A site made largely of β-strands poses a twofold chemical problem: exposed backbone needs hydrogen-bond partners in the proper geometry, while the mixed nonpolar and charged side chains around it need compatible neighbours. The target here, a bacterial VOC domain-containing protein, offered such a site to a 63-residue minibinder. All structures and binding effects below, however reasonable they seem, were computed rather than measured.

Target sequence: MAVDLYAGIPVSDYVRALDWYQRLFGSPPAFAAGGTEAVWELGEHRSMAVELRPDHAGHAVHTVVVDDLDTLVARIAARRLEPTTRETCPNGVLKATYHDPDGNEIGFGTPFRP

Starting binder: GYYNPAKLRTEEKEVGFVVEGKPGEEVTFELSYDQEYILVRFYDKDMNVVRERIIYIEDLLNQ

A model of the two together, with the target as the first chain:
């Protein structure tokens, strides 16, 4: 049985969120349904679902592990989004955090390096 | 995060679930290679793993 796992992102304004997340991820959603759900498949282990859920909007905090943070941030900047914060953690992990219009936090971090 | 929703989808059904963390924690979800469970890791602000949780796919599909 094939199983897919998606990180959920609750939003209050679906159309606004679609525009924002298309800028973040650099593509239209792979799947969209009912004016309430849109899915991006960012990689084998990095799928996310934007869902119209006004009662939980803005409360999600998700992190995606990426190999080349500098390139990713530059591509997103070309689509007119900038990270809220960008830092080098004490353990050497590089991290960039974005906030969507509802306040959901989407972070991109590099793999842990021994 | 405090509120971390996720969704599991198969050919036959879709199941939503929520993993609660503590304020200031970040979370990742990783599907195991054999697709028997989801490894949930919670991170502090310095990206240290502070907790892990295993959620079995069978338990989610049977709720």
């Amino acid at each position: 049985m094939a199983v897919d796992l998606y990180a959920g992102i609750p939003v209050s304004d679906y159309v606004r969120a679609l525009d924002w997340y298309q800028r973040l991820f650099g593509s239209p959603p792979a799947f969209a349904a009912g004016g309430t759900e849109a899915v991006w498949e960012l990689g084998e282990h990095r799928s996310m679902a934007v869902e119209l859920r006004p009662d939980h909007a803005g409360h999600a905090v998700h992190t995606v592990v990426v190999d080349d943070l500098d390139t990713l941030v530059a591509r997103i900047a070309a689509r007119r989004l900038e990270p809220t914060t960008r830092e080098t953690c004490p353990n050497g992990v590089l991290k960039a955090t974005y906030h969507d219009p509802d306040g959901n936090e989407i972070g991109f971090g590099t793999p842990f390096r021994p | 995060g405090y509120y971390n929703p996720a969704k599991l989808r198969t050919e036959e059904k879709e199941v939503g679930f929520v993993v609660e963390g503590k304020p200031g924690e970040e979370v990742t979800f990783e599907l195991s290679y054999d697709q028997e469970y989801i490894l949930v890791r919670f991170y502090d602000k310095d990206m240290n793993v502070v907790r892990e949780r295993i959620i079995y796919i069978e338990d989610l599909l049977n709720q």

Each variant was built on the reference, meaning the best design up to that point, and compared with it. Residues belong to the binder unless marked as the target's.

V27->W, in the third strand, was predicted to bind about as well as the starting design. The edit replaced a small branched side chain with a large aromatic one, but neither binder could be placed reliably on the target, so there were no contacts to compare. The start remained the reference.

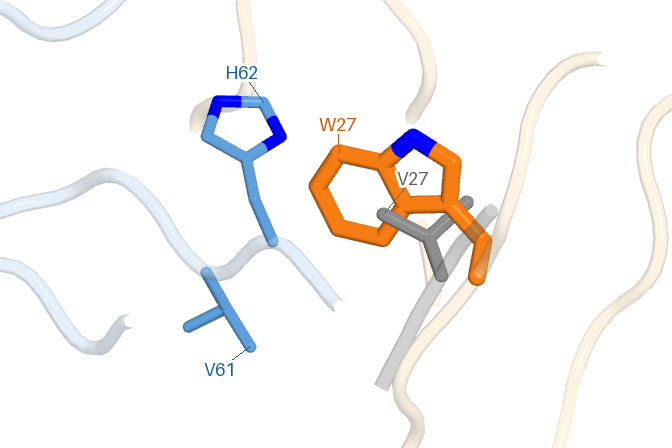
V27->W near target V61 and H62, with the old side chain in gray, the new one in orange and target residues in blue. Dashes in these pictures mark polar contacts in a single prediction; only those that persist from model to model count as bonds in the text.

A6->V/D46->R underperformed in silico and was dropped. It added bulk to the first strand and reversed a charge in a loop. The binding mode stayed uncertain, and neither edit could be blamed individually.

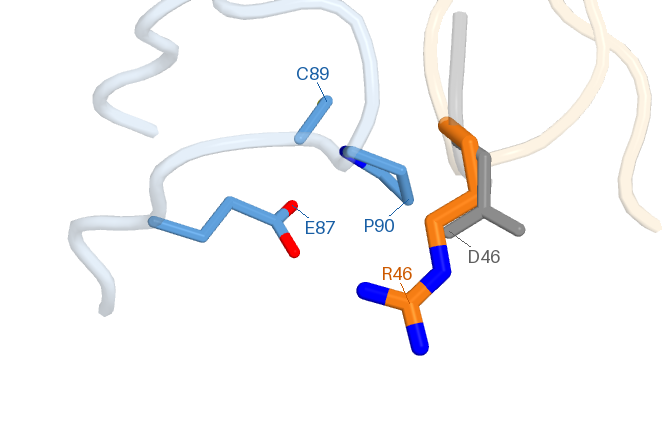
D46->R with target E87, C89 and P90.

T28->Y/E30->P, both in the third strand, made binding less likely, by the model. Proline lacks the amide hydrogen used in strand pairing and may have disturbed the sheet, though no dependable complex was available to support that inference.

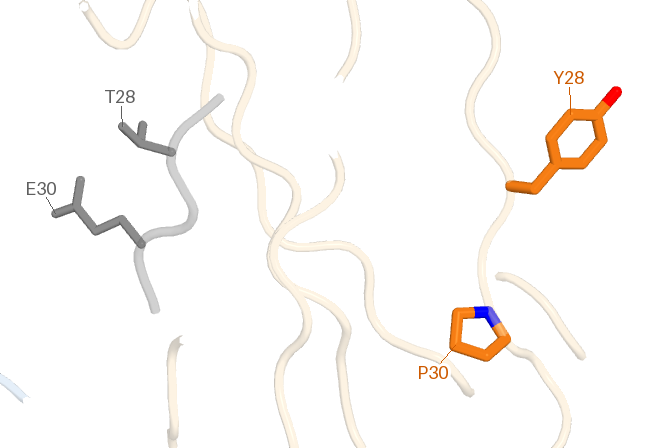
T28->Y/E30->P, with the old binder laid onto the new pose and no target residue close enough to draw.

E30->R/Q35->I was expected to be a weaker binder than the start. One edit reversed a charge on the third strand, and the other made a polar loop residue hydrophobic. With the placement still unresolved, contacts offered no explanation.

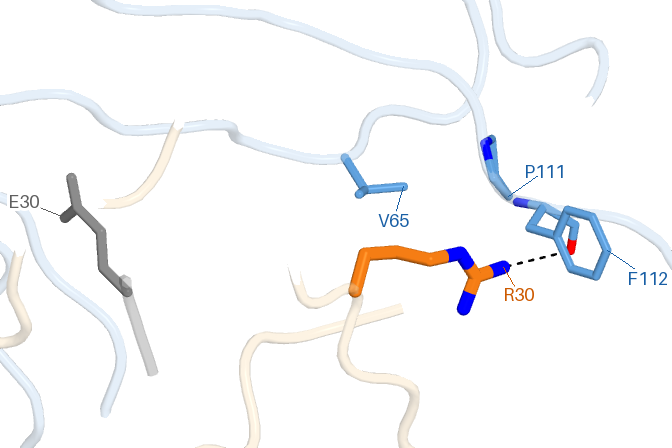
E30->R near target V65, P111 and F112, with the old binder laid onto the new pose.

L8->I, in the first strand, was predicted to bind better and became the reference. A well-defined complex now appeared, in which I8 rested against target V3. Isoleucine is the same size as leucine but branches at the β-carbon, which favors extended backbone. It may therefore have steadied the strand while giving the target's valine a nonpolar partner.

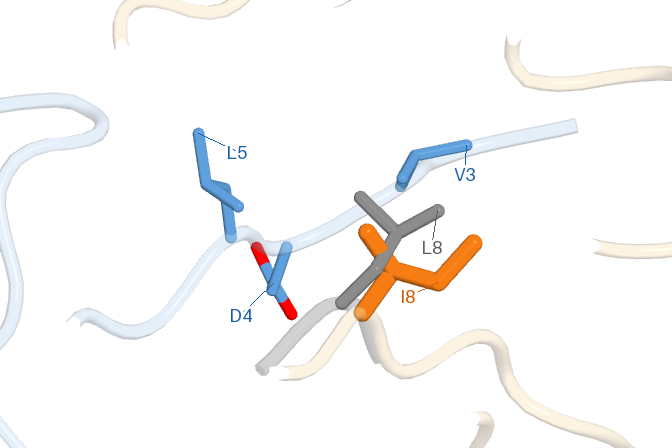
L8->I beside target V3, D4 and L5.

G21->S/I57->V outperformed that reference in silico, and both edits were carried forward. Loop residue 21, previously without a lasting contact, now grazed target V61, while the smaller valine in the helix kept isoleucine's contact with target V3. Elsewhere, F17, F29 and Y43 settled against target L5, H62 and T63, respectively, and D46 left target P90. The added aromatic packing plausibly explained the gain, but the credit could not be divided between the edits.

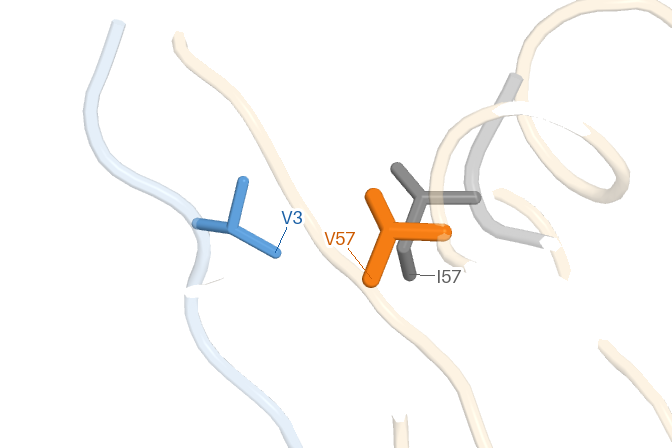
I57->V beside target V3.

T28->R/Y33->R was more likely to bind, by the model, and took over as the reference. On the third strand, threonine had touched target T63, whereas the longer arginine also reached target V65, despite approaching the like charge of target R46. In the loop, Y33 had leaned on target H45, but R33 found no regular partner. E26 also gained contact with target H62. This comparison alone could not show which arginine mattered.

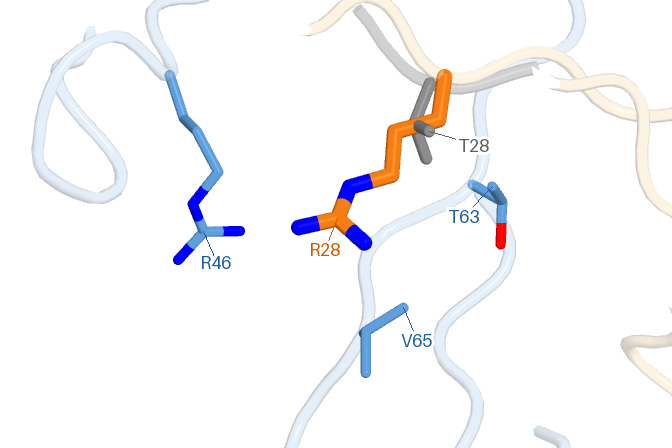
T28->R with target R46, T63 and V65.

R28->P/L31->I was predicted to bind far worse. Proline lost target V65 and only brushed target T63, while I31, further along the same strand, kept leucine's contacts with target V3 and L5. E26 stopped packing against target H62 and T63, and relief of a like-charge pairing between E14 and target E37 did not compensate. Distortion of the strand by proline was a likely cause, although the edits were not tested separately.

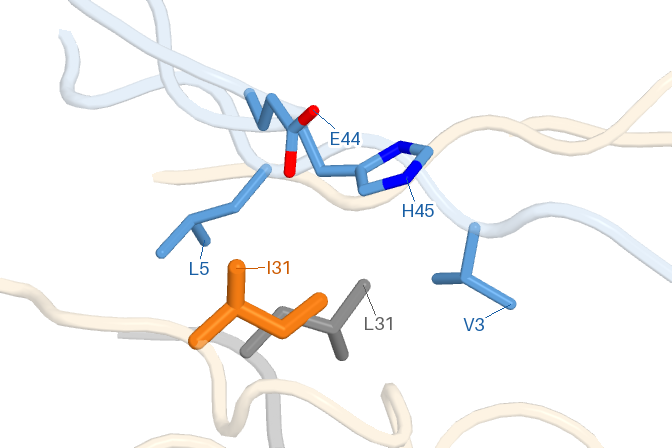
L31->I among target V3, L5, E44 and H45.

R28->S left predicted binding essentially unchanged, so R28 stayed. Serine gave up target V65 and scarcely reached target T63, but it also removed the positive charge near target R46, and V57 picked up packing against target V3. Either these effects balanced or the arginine's contacts had been worth little.

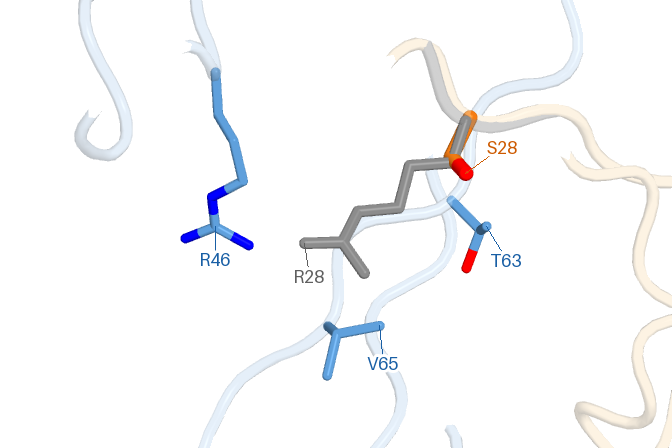
R28->S with target R46, T63 and V65.

R33->Y, which restored the original loop residue, underperformed in silico. Neither side chain held a steady target contact in this comparison, but E26 lost its packing against target H62. The reversal suggested that R33 had contributed to the earlier paired gain, perhaps indirectly through loop shape or overall charge, and the arginine was retained.

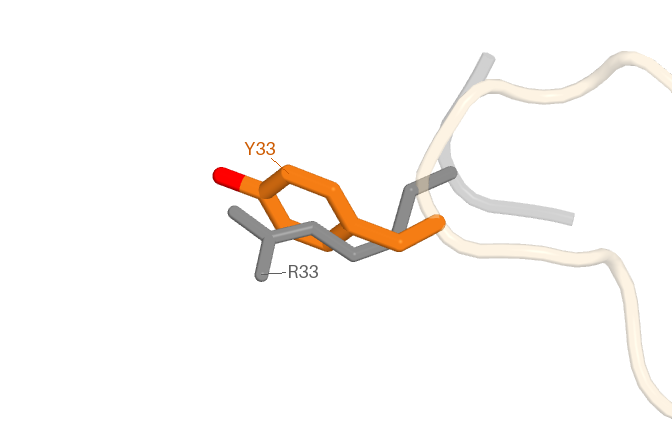
R33->Y, with no target residue near enough to draw.

With A6->S, the design was expected to be a far weaker binder. Both versions of this first-strand residue only skimmed target Y6, A7 and G8, so local contacts did not explain the drop. Further away, packing was lost between E26 and target H62 and E105, and between R28 and target T63. A hydroxyl may have been poorly accommodated where the strands met, shifting the binder as a whole.

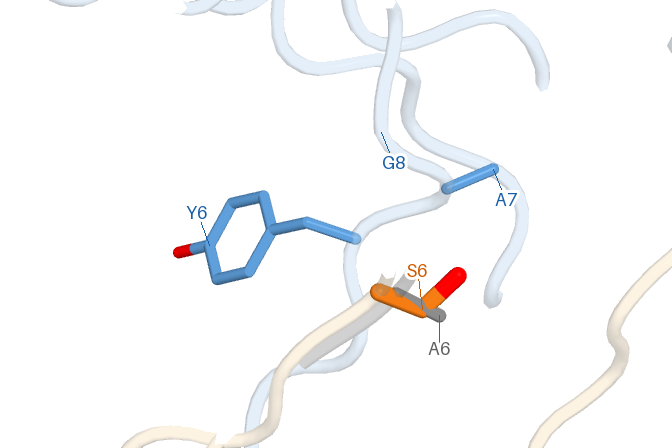
A6->S alongside target Y6, A7 and G8.

R28->K was about as likely to bind as the reference, by the model, and was not adopted. Like arginine, lysine lay across target T63 and V65, though without the close approach to target R46. Since serine had also been tolerated, neither length nor positive charge seemed essential here.

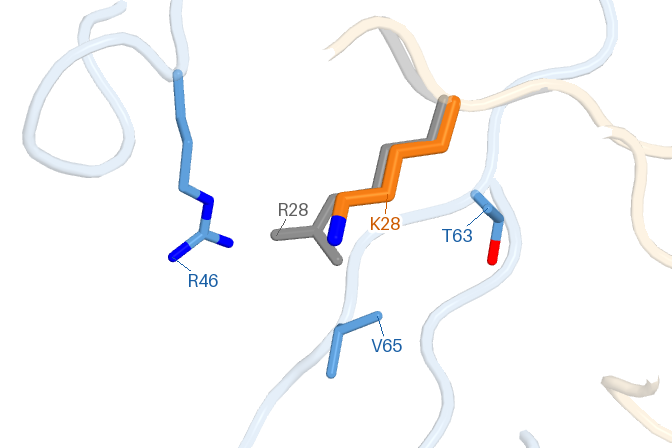
R28->K with target R46, T63 and V65.

For E26->S/M47->G, the prediction was worse binding. From the third strand, E26 had contacted target V61, H62, T63 and the like-charged E105, and had formed a salt bridge with target K95. Serine kept only the packing on target V61 and the hydrogen bond to target T63. In the loop, M47 had covered target V93, K95 and G109, whereas glycine merely grazed target N91. R28 and D46 also lost their hold on target T63 and C89, respectively. A new backbone hydrogen bond from K45 to target K95 evidently did not offset these losses, to which either edit could have contributed.

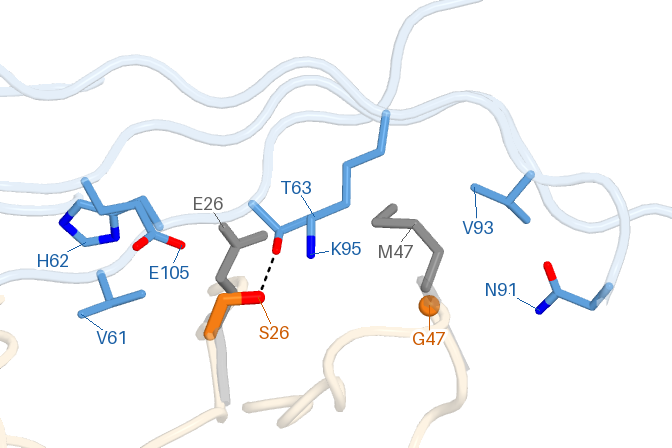
E26->S/M47->G with target V61, H62, T63, N91, V93, K95 and E105.

T10->I/M47->I underperformed by a wide margin in silico. Loop residue T10 had rested on target M1, and M47 on the patch around target V93, but the variant could no longer be positioned with confidence. Branched isoleucine might fit that patch less well than flexible methionine, though the edit at position 10 could equally have been responsible.

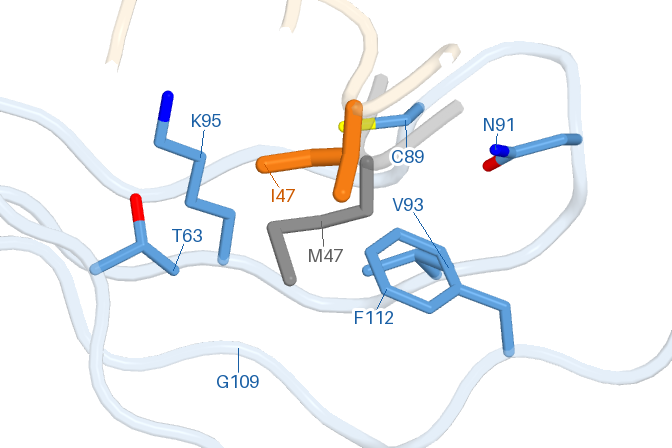
M47->I amid target residues including V93, K95 and G109.

E30->D was predicted to bind neither better nor worse, leaving the reference in place. Glutamate had lightly touched target L5, while the shorter aspartate formed a salt bridge with target R46. Such pairs often yield little, because both charges must shed water to meet, and that may have applied here.

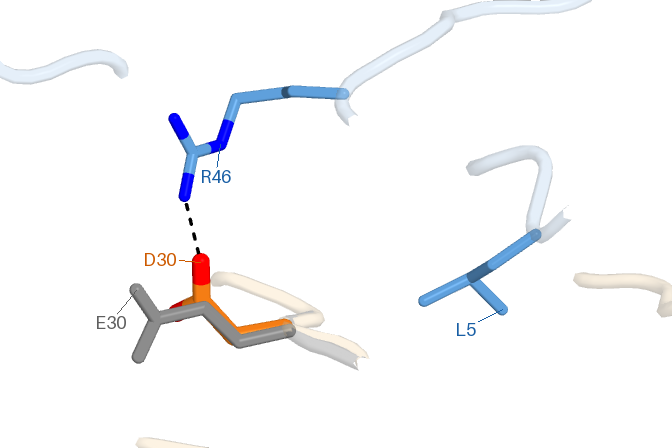
E30->D with target L5 and R46.

Y3->G was expected to be a stronger binder and was kept. Tyrosine, in the loop before the first strand, had packed against target H56 and H59. Glycine only just reached target H59, and L61 lost contact with target M1, so the contacts did not account for the improvement. Glycine's backbone freedom may have let the adjoining strand sit with less strain.

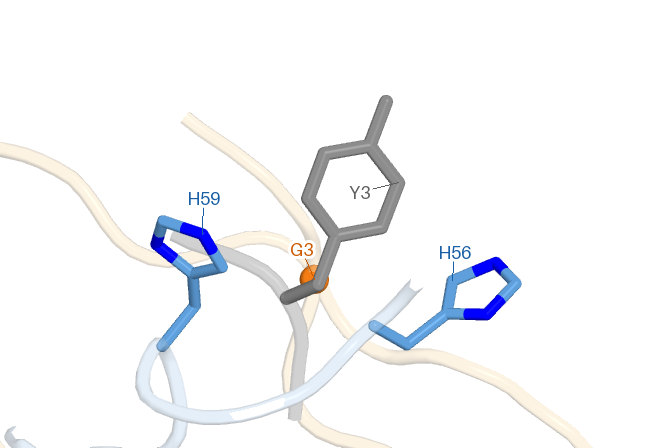
Y3->G near target H56 and H59.

The best design overall carried Y3->G/L8->I/G21->S/T28->R/Y33->R/I57->V. It was predicted to bind far better than the start, with a confidently modelled interface.

Final binder: GYGNPAKIRTEEKEVGFVVESKPGEEVRFELSRDQEYILVRFYDKDMNVVRERIIYVEDLLNQ

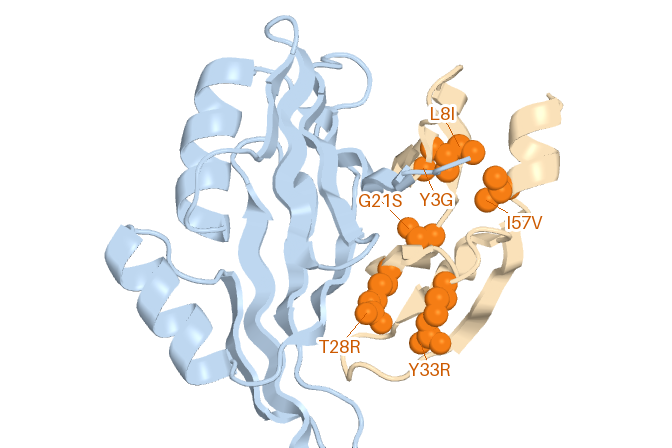
The whole final complex, with the target in pale blue, the binder in pale orange and side chains that differ from the start as orange spheres.

For this target, the predictions favored backbone pairing along two binder strands: P5, K7 and R9 bonded to target G8, Y6 and D4, and V27 to target V61 and T63. Positive side chains complemented the target's acids, with K7 and R9 meeting target E37 and K7 also meeting target E51. Nonpolar I8, F17, L31 and I38 gathered around target V3 and L5, while aromatic F29 and Y43 covered target H62 and T63.

Single edits supported β-branched isoleucine at binder position 8, alanine at 6, glycine at 3 and arginine at 33. Paired edits pointed, less firmly, to a long acidic residue at 26 and flexible, nonpolar methionine at 47. Position 28 accepted arginine, lysine or serine, and position 30 either acid. The predictions argued against serine at 6 and, on paired evidence only, against proline in the third strand or trimming back the side chains that reached target K95.